Substitutions in an antibody Fv modelled against a BspA family protein

The surface that the antibody Fv covers consists mostly of loops, with a polar, partly charged patch beside a more hydrophobic stretch. It belongs to a BspA family leucine-rich repeat surface protein from Mycoplasma capricolum, of which the sequence used may be one domain. All structures and binding effects described here are computed rather than measured.

Target sequence: MSNWNTSKVTNMSSMFYDAKLFNKNISKWDISHVTNISKMFWGASSFDQDLSKWNTTSVINFASFSDNQNKNFN

Starting Fv: VH: EVQLQQSGPELVKPGASVKISCKASGYTSDGDYMNWVKQSHGKSLEWIGDIFVRSGKTSYNQKFKARATLTVDKSSSTAYMELRSLTSEDSAVYYCVKELDEIKPGNSGTVWGTGTTVTVSS VL: DIVMTQSPASLAVSLGQRATISCRASKSLLLLNLNNLHWYQQKPGQPPKLLIYLASRLQSGVPVRFSGSGSGTDFTLNIHPVEEEDVATYYCQHSFELPWTFGSGTKLEIK

The two are predicted to dock like this:
């Protein structure tokens, strides 16, 4: 998962919605073409990875990305 | 182009219920979210809740949770909001607001409905 | 809930001048270099129309005389030059978390 090629992905909406146990290191994902990350980590209560290096310049919908529990996104 | 057509105006008595429809036309996806928003006359807007079209899973603003029910009928591309136990404070314009799953660069992926006026008469 | 405070409540501006509208959030809306703050225009009898999303990004079809700026808790909508068709009420709105909340609005008039 952490080494998946995401360079052509455009939509990650709700991908880890309510994924209570998910905590894989996805910080190296290329999200430079992603437009929708709404609710991606809403209810992902175990997720604790540093995503500060993500290139979010193409993001359009960022609504309710996280419910702010155990947030380590920067 | 996606458009949202809402049902017509409602005049109801206190204590009654109202069910508002919101029909989507154009391309839609079951990965879409439908939101509902209330606007009282002369006041700001309040978010009521949302529904995920694929699963029917809902989230509600605590202020409305006891009295509001959101549903979808995927076969007709129609979302519904029911509001029960109406009082004069529920007189407002109600909007459906769709978040499109698939978003093209240059737009927000958010579409507003035409609005439905509800008048609760004493 | 995040409280959105707009100022001023109303504003009168001469044609061709600049209108400046402020929005302050009770909590930072900044995450991953994105500010989860949006600006809407609403004319009487119409649904709100999105102008600016993510604080500074112009919605397709919106004139370039509208611009948004700010970060974290403090945001500004600018209209320059103001035109007759800009008479409306303007709202800020966040989608940082649920519930979404809106500012109380700023009515813009031409003097």
């Amino acid at each position: 998962m952490s080494n998946w090629n995401t360079s052509k992905v455009t939509n990650m909406s709700s991908m880890f919605y309510d994924a209570k146990l998910f905590n894989k290191n996805i910080s190296k994902w290329d999200i430079s073409h992603v437009t929708n990350i709404s609710k991606m980590f809403w209810g992902a209560s175990s997720f604790d990875q540093d995503l500060s290096k993500w290139n979010t310049t193409s993001v359009i919908n960022f609504a309710s990305f996280s419910d702010n529990q155990n947030k380590n996104f920067n | 182009e996606v458009q949202l057509q809402q049902s017509g105006p409602e005049l109801v008595k206190p204590g009654a219920s109202v069910k508002i429809s919101c029909k989507a036309s154009g391309y839609t996806s079951d990965g879409d979210y439908m939101n509902w928003v209330k606007q009282s006359h002369g006041k700001s807007l309040e978010w009521i809740g949302d529904i995920f079209v694929r699963s029917g899973k809902t989230s509600y603003n605590q202020k409305f949770k006891a009295r509001a029910t959101l549903t979808v009928d995927k076969s007709s591309s129609t979302a519904y909001m029911e509001l029960r136990s109406l009082t004069s404070e529920d007189s407002a314009v109600y909007y459906c607001v769709k978040e499109l799953d698939e978003i093209k660069p240059g737009n927000s992926g958010t579409v507003w409905g035409t609005g439905t006026t509800v008048t609760v008469s004493s | 809930d995040i409280v959105m405070t707009q100022s001023p409540a109303s504003l009168a501006v001469s044609l061709g001048q600049r209108a400046t509208i402020s929005c302050r959030a009770s909590k930072s809306l900044l995450l991953l270099n994105l500010n989860n703050l949006h600006w809407y225009q609403q004319k009487p009898g119409q649904p709100p129309k999105l102008l600016i999303y993510l604080a500074s990004r112009l919605q397709s079809g919106v004139p370039v005389r509208f611009s948004g700026s700010g970060s974290g808790t403090d945001f500004t909508l600018n209209i320059h030059p103001v035109e007759e068709e800009d008479v409306a009420t303007y709202y800020c709105q966040h989608s940082f978390e649920l519930p979404w909340t809106f500012g109380s609005g700023t009515k813009l008039e031409i003097k």

Numbering is sequential along each chain, and residues without a VH or VL label belong to the target. Initially, VH faces N11, S14, D18, N36 and K39, while VL covers W42 and much of the stretch from T56 to F65. Each mutant is made from the current lead and compared with it.

The first mutant, VH E102S with VH S108V, is predicted to weaken binding. VH position 102 trades a marginal contact with N11 for one with I60, and the valine packs against I60, which the original serine only grazes. However, VH E99 loses its salt bridge to K39, and VH D101 its backbone hydrogen bonds to N11 and N36. These losses may outweigh the added packing.

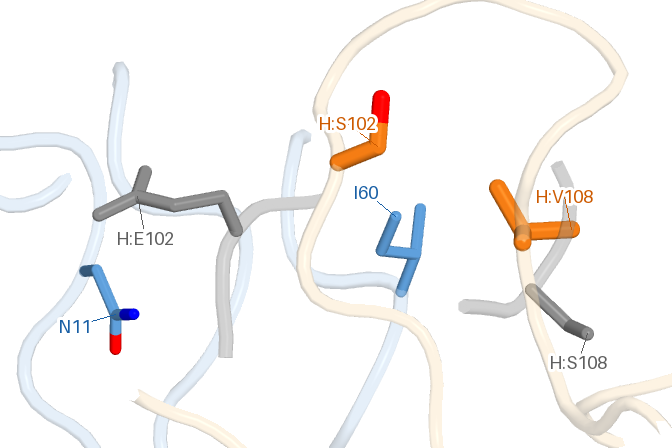
VH E102S and VH S108V near N11 and I60, with old side chains in gray, new ones in orange and target residues in blue. In every panel, a dashed line is a polar contact in that particular model; the text counts only contacts that most of the models share.

VH T110F, in CDR-H3, is predicted to strengthen binding. The threonine makes no persistent target contact, whereas the larger phenylalanine reaches N61. Other contacts also shift: VH E102 gains a hydrogen bond to N11, and VH D50 loses its salt bridge to K39. The benefit therefore need not come from the ring itself. This mutant becomes the current lead.

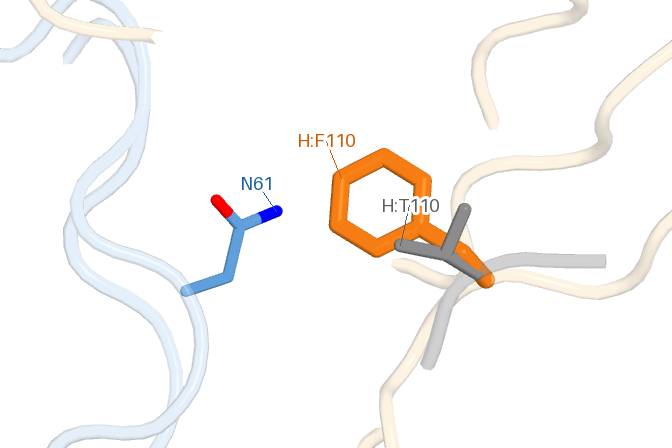
VH T110F beside N61.

With VL S95V, in CDR-L3, predicted binding weakens. Both residues rest against A63 and form a backbone-to-backbone hydrogen bond with S64, so the contacts do not explain the result. A side chain branched at its β-carbon may fit poorly where the two backbones meet.

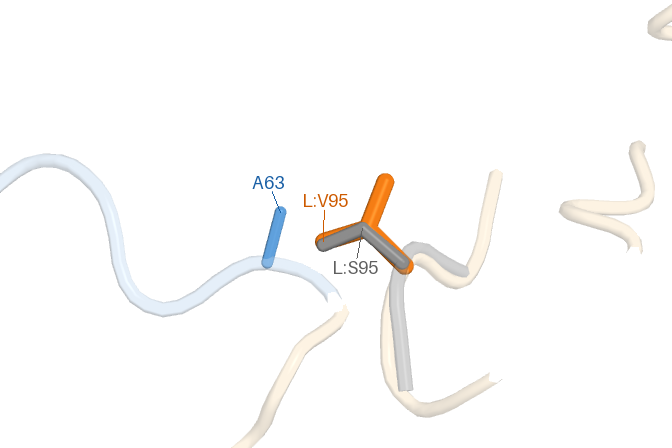
VL S95V beside A63.

VH Y33F, in CDR-H1, is also expected to weaken binding. The ring still lies against K39, but removing the hydroxyl turns a hydrogen bond to S14 into simple packing. Although contacts are both gained and lost elsewhere, the result suggests that this polar patch rewards the hydroxyl.

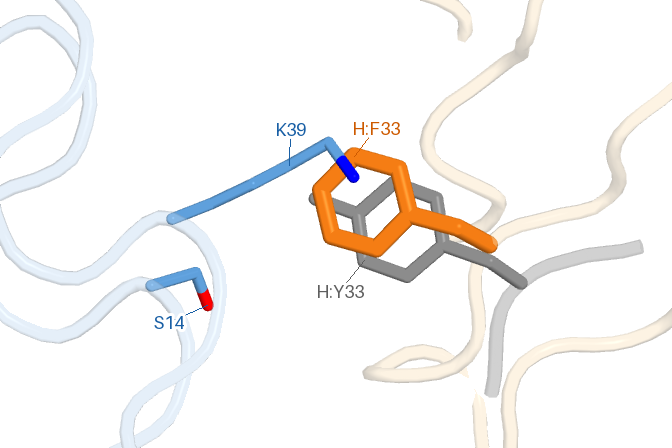
VH Y33F with S14 and K39.

Combining VH D101P and VL S95N leaves predicted binding about the same. Proline, which has no backbone NH, keeps the backbone hydrogen bond to N36 but loses that to N11. Asparagine preserves the serine's contacts with A63 and S64. The pair appears tolerated but is not retained.

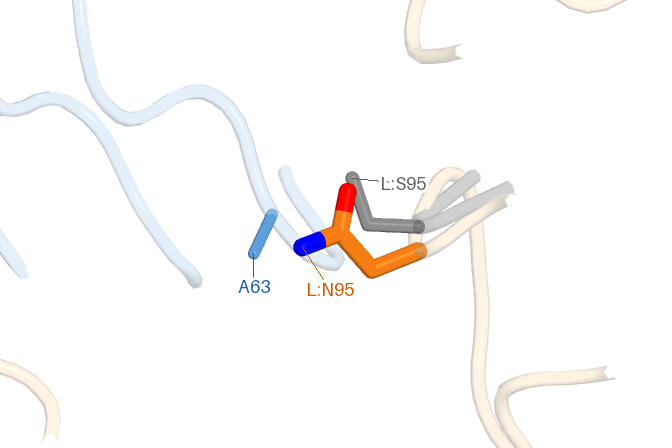
VL S95N beside A63.

For VH Y33N with VH L100Y, the prediction is weaker binding. The short asparagine loses the hydrogen bond to S14 and scarcely reaches K39, while VH Y100 keeps the leucine's backbone bond to N36. The VH E99 salt bridge to K39 also disappears. Loss of the VH Y33 contacts is a plausible cause, consistent with VH Y33F, though not isolated here.

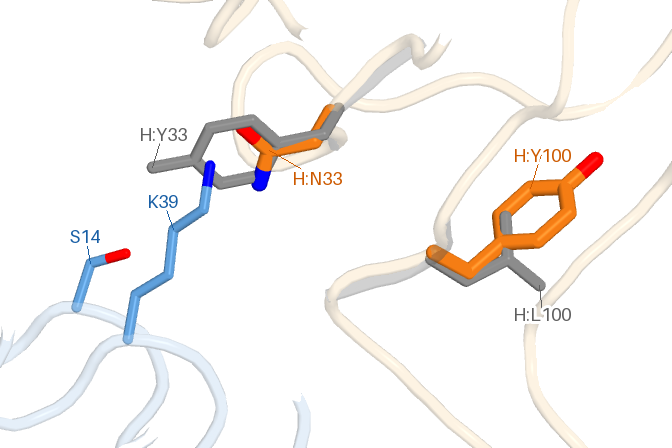
VH Y33N and VH L100Y, shown with S14 and K39.

VH K104V together with VL S95I is predicted to weaken binding greatly. VH position 104 only brushes I60 before and after, and the isoleucine retains the contacts with A63 and S64. Elsewhere, CDR-H3 loses hydrogen bonds to N11, T35 and N36. Isoleucine is β-branched like valine and may be similarly unsuitable at VL position 95, but either substitution could be responsible.

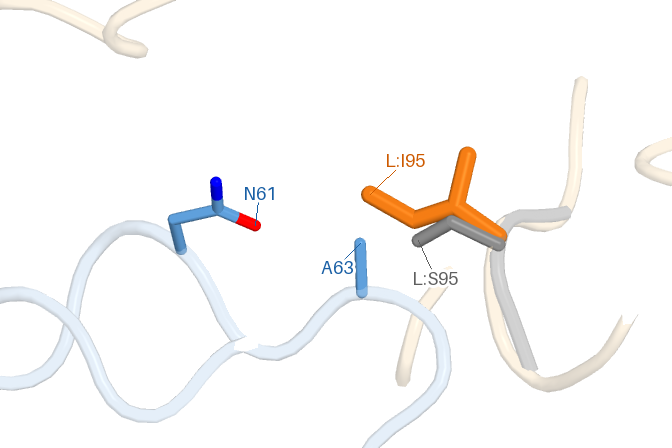
VL S95I with N61 and A63.

The pairing of VH S108P and VL L98Y is predicted to strengthen binding. The proline lightly touches N61 as well as I60 and may stiffen CDR-H3. The tyrosine keeps the leucine's packing on W42 and adds S64, plausibly because a broad ring with a polar tip suits a tryptophan beside a serine. Their separate contributions are unknown, and both enter the current lead.

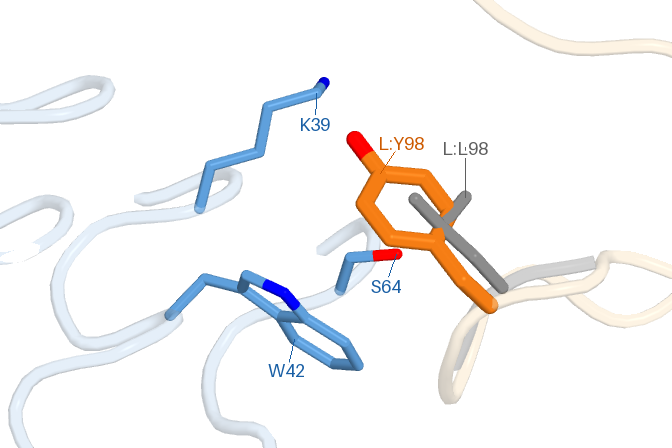
VL L98Y with K39, W42 and S64.

VH F110D makes little difference to predicted binding. Aspartate gives up the packing on N61 and finds no lasting partner, while VH P105 gains contact with I60. In this background the aromatic contact seems dispensable, which cautions against attributing the earlier gain to it. The current lead keeps phenylalanine.

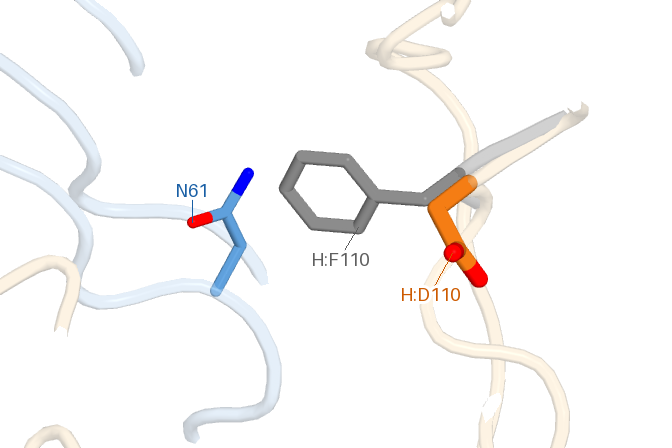
VH F110D beside N61.

Binding is expected to weaken sharply with VH E99Q and VL S95A. The glutamate forms a salt bridge with K39 and a hydrogen bond to N61, whereas neutral glutamine hydrogen-bonds to S38 and K39. Alanine preserves the contacts with A63 and S64. The lost charge is a likely cause, even though VH D50 regains its bridge to K39, but the alanine may also contribute.

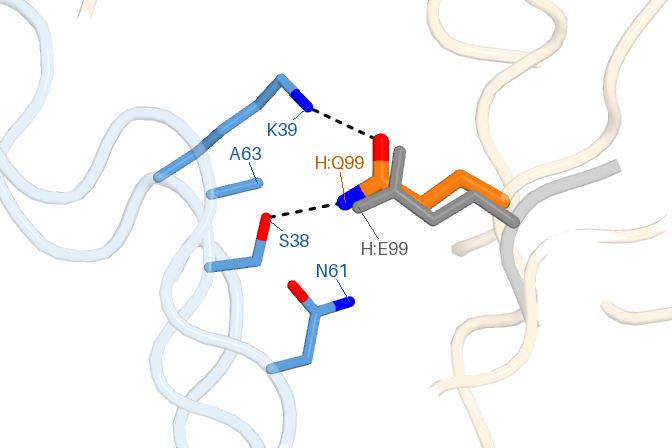
VH E99Q with S38, K39, N61 and A63.

After VH P108F, predicted binding is essentially unchanged. Proline skims I60 and N61, and the much larger phenylalanine skims only I60. The position seems peripheral, with no special need for proline's rigidity, although proline stays in the current lead.

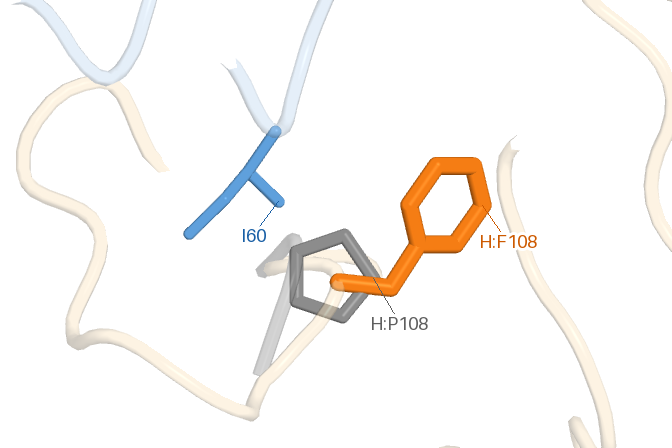
VH P108F beside I60.

The framework substitution VL Y53L likewise has little predicted effect on binding. Leucine packs against I60 as tyrosine does, suggesting that a nonpolar surface suffices here without a ring or hydroxyl. The tyrosine is kept.

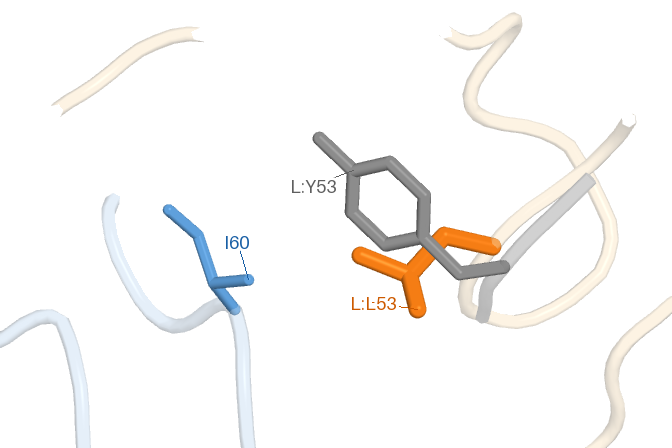
VL Y53L beside I60.

VH D101S with the reversion VL Y98L is predicted to weaken binding. Serine maintains the backbone hydrogen bonds to N11 and N36, while leucine keeps W42 but loses S64. This supports a role for the tyrosine, although removing the aspartate's charge could matter too.

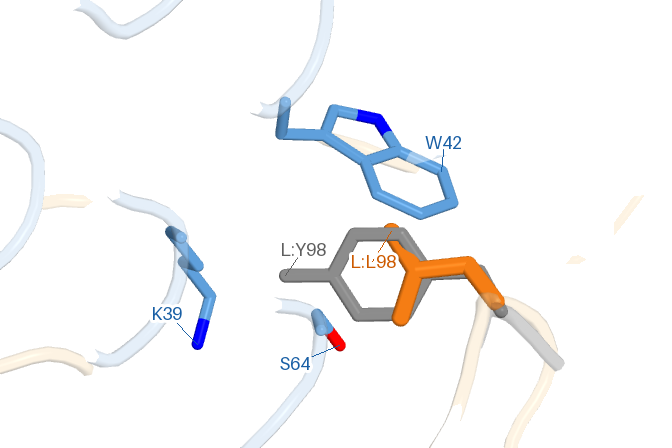
VL Y98L with K39, W42 and S64.

For VH I103P with VL N36A, stronger binding is predicted. Proline retains the isoleucine's packing on T35, N36 and I60 but not N61, and nearby VH P105 gains contact with I60. In CDR-L1, alanine still packs on F62 but gives up the asparagine's hydrogen bond to its backbone. These contacts do not readily explain the gain, which may reflect a stiffer CDR-H3 or less polar material beside F62. Both substitutions join the current lead.

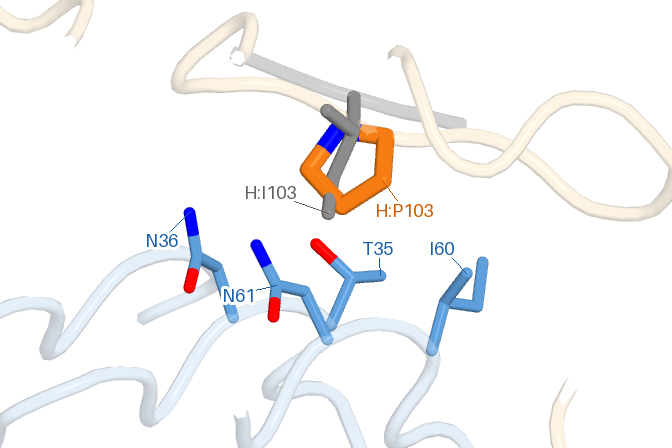
VH I103P with T35, N36, I60 and N61.

VL L32V and VL L34I, both in CDR-L1, together weaken predicted binding. The shorter valine keeps the contacts with T56 and F65 and adds F62, but no longer reaches L51. Isoleucine preserves the packing on T56, V59 and F62, while VL L54 loses F62. Leucine's reach and shape may suit this hydrophobic surface better than β-branched side chains do.

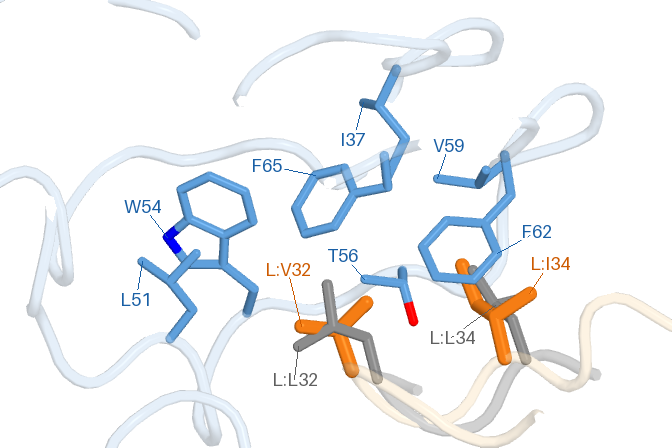
VL L32V and VL L34I with I37, L51, W54, T56, V59, F62 and F65.

The best design overall carries VH I103P, VH S108P, VH T110F, VL N36A and VL L98Y. It is predicted to bind far more strongly than the starting Fv, and its interface is modelled with confidence.

Final Fv: VH: EVQLQQSGPELVKPGASVKISCKASGYTSDGDYMNWVKQSHGKSLEWIGDIFVRSGKTSYNQKFKARATLTVDKSSSTAYMELRSLTSEDSAVYYCVKELDEPKPGNPGFVWGTGTTVTVSS VL: DIVMTQSPASLAVSLGQRATISCRASKSLLLLNLNALHWYQQKPGQPPKLLIYLASRLQSGVPVRFSGSGSGTDFTLNIHPVEEEDVATYYCQHSFEYPWTFGSGTKLEIK

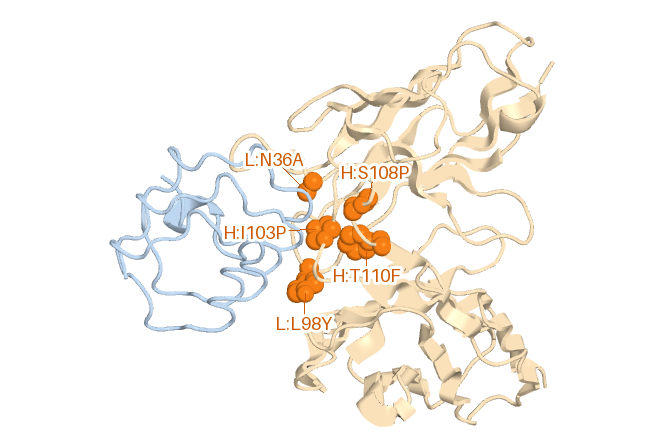
The final complex, with the target in pale blue, the binder in pale orange and side chains that differ from the start as orange spheres.

On the target's polar patch, the predictions favor an acidic VH E99 against K39 and a tyrosine at VH position 33 that reaches both S14 and K39. VH K57 pairs with D18 but remains untested, and VH position 101 engages N11 and N36 through its backbone. On the hydrophobic side, they favor leucines at VL positions 32 and 34 against L51, V59, F62 and F65, and tyrosine at VL position 98 over W42 and S64. Proline at VH position 103 and alanine at VL position 36 are favored as a pair, and serine suits VL position 95 beside A63. VH positions 108 and 110 and VL position 53 allow some variety. The predictions argue against removing the VH Y33 hydroxyl or putting valine at VL position 95 and, less certainly because the substitutions came in pairs, against neutralizing VH E99 or replacing those leucines with β-branched residues.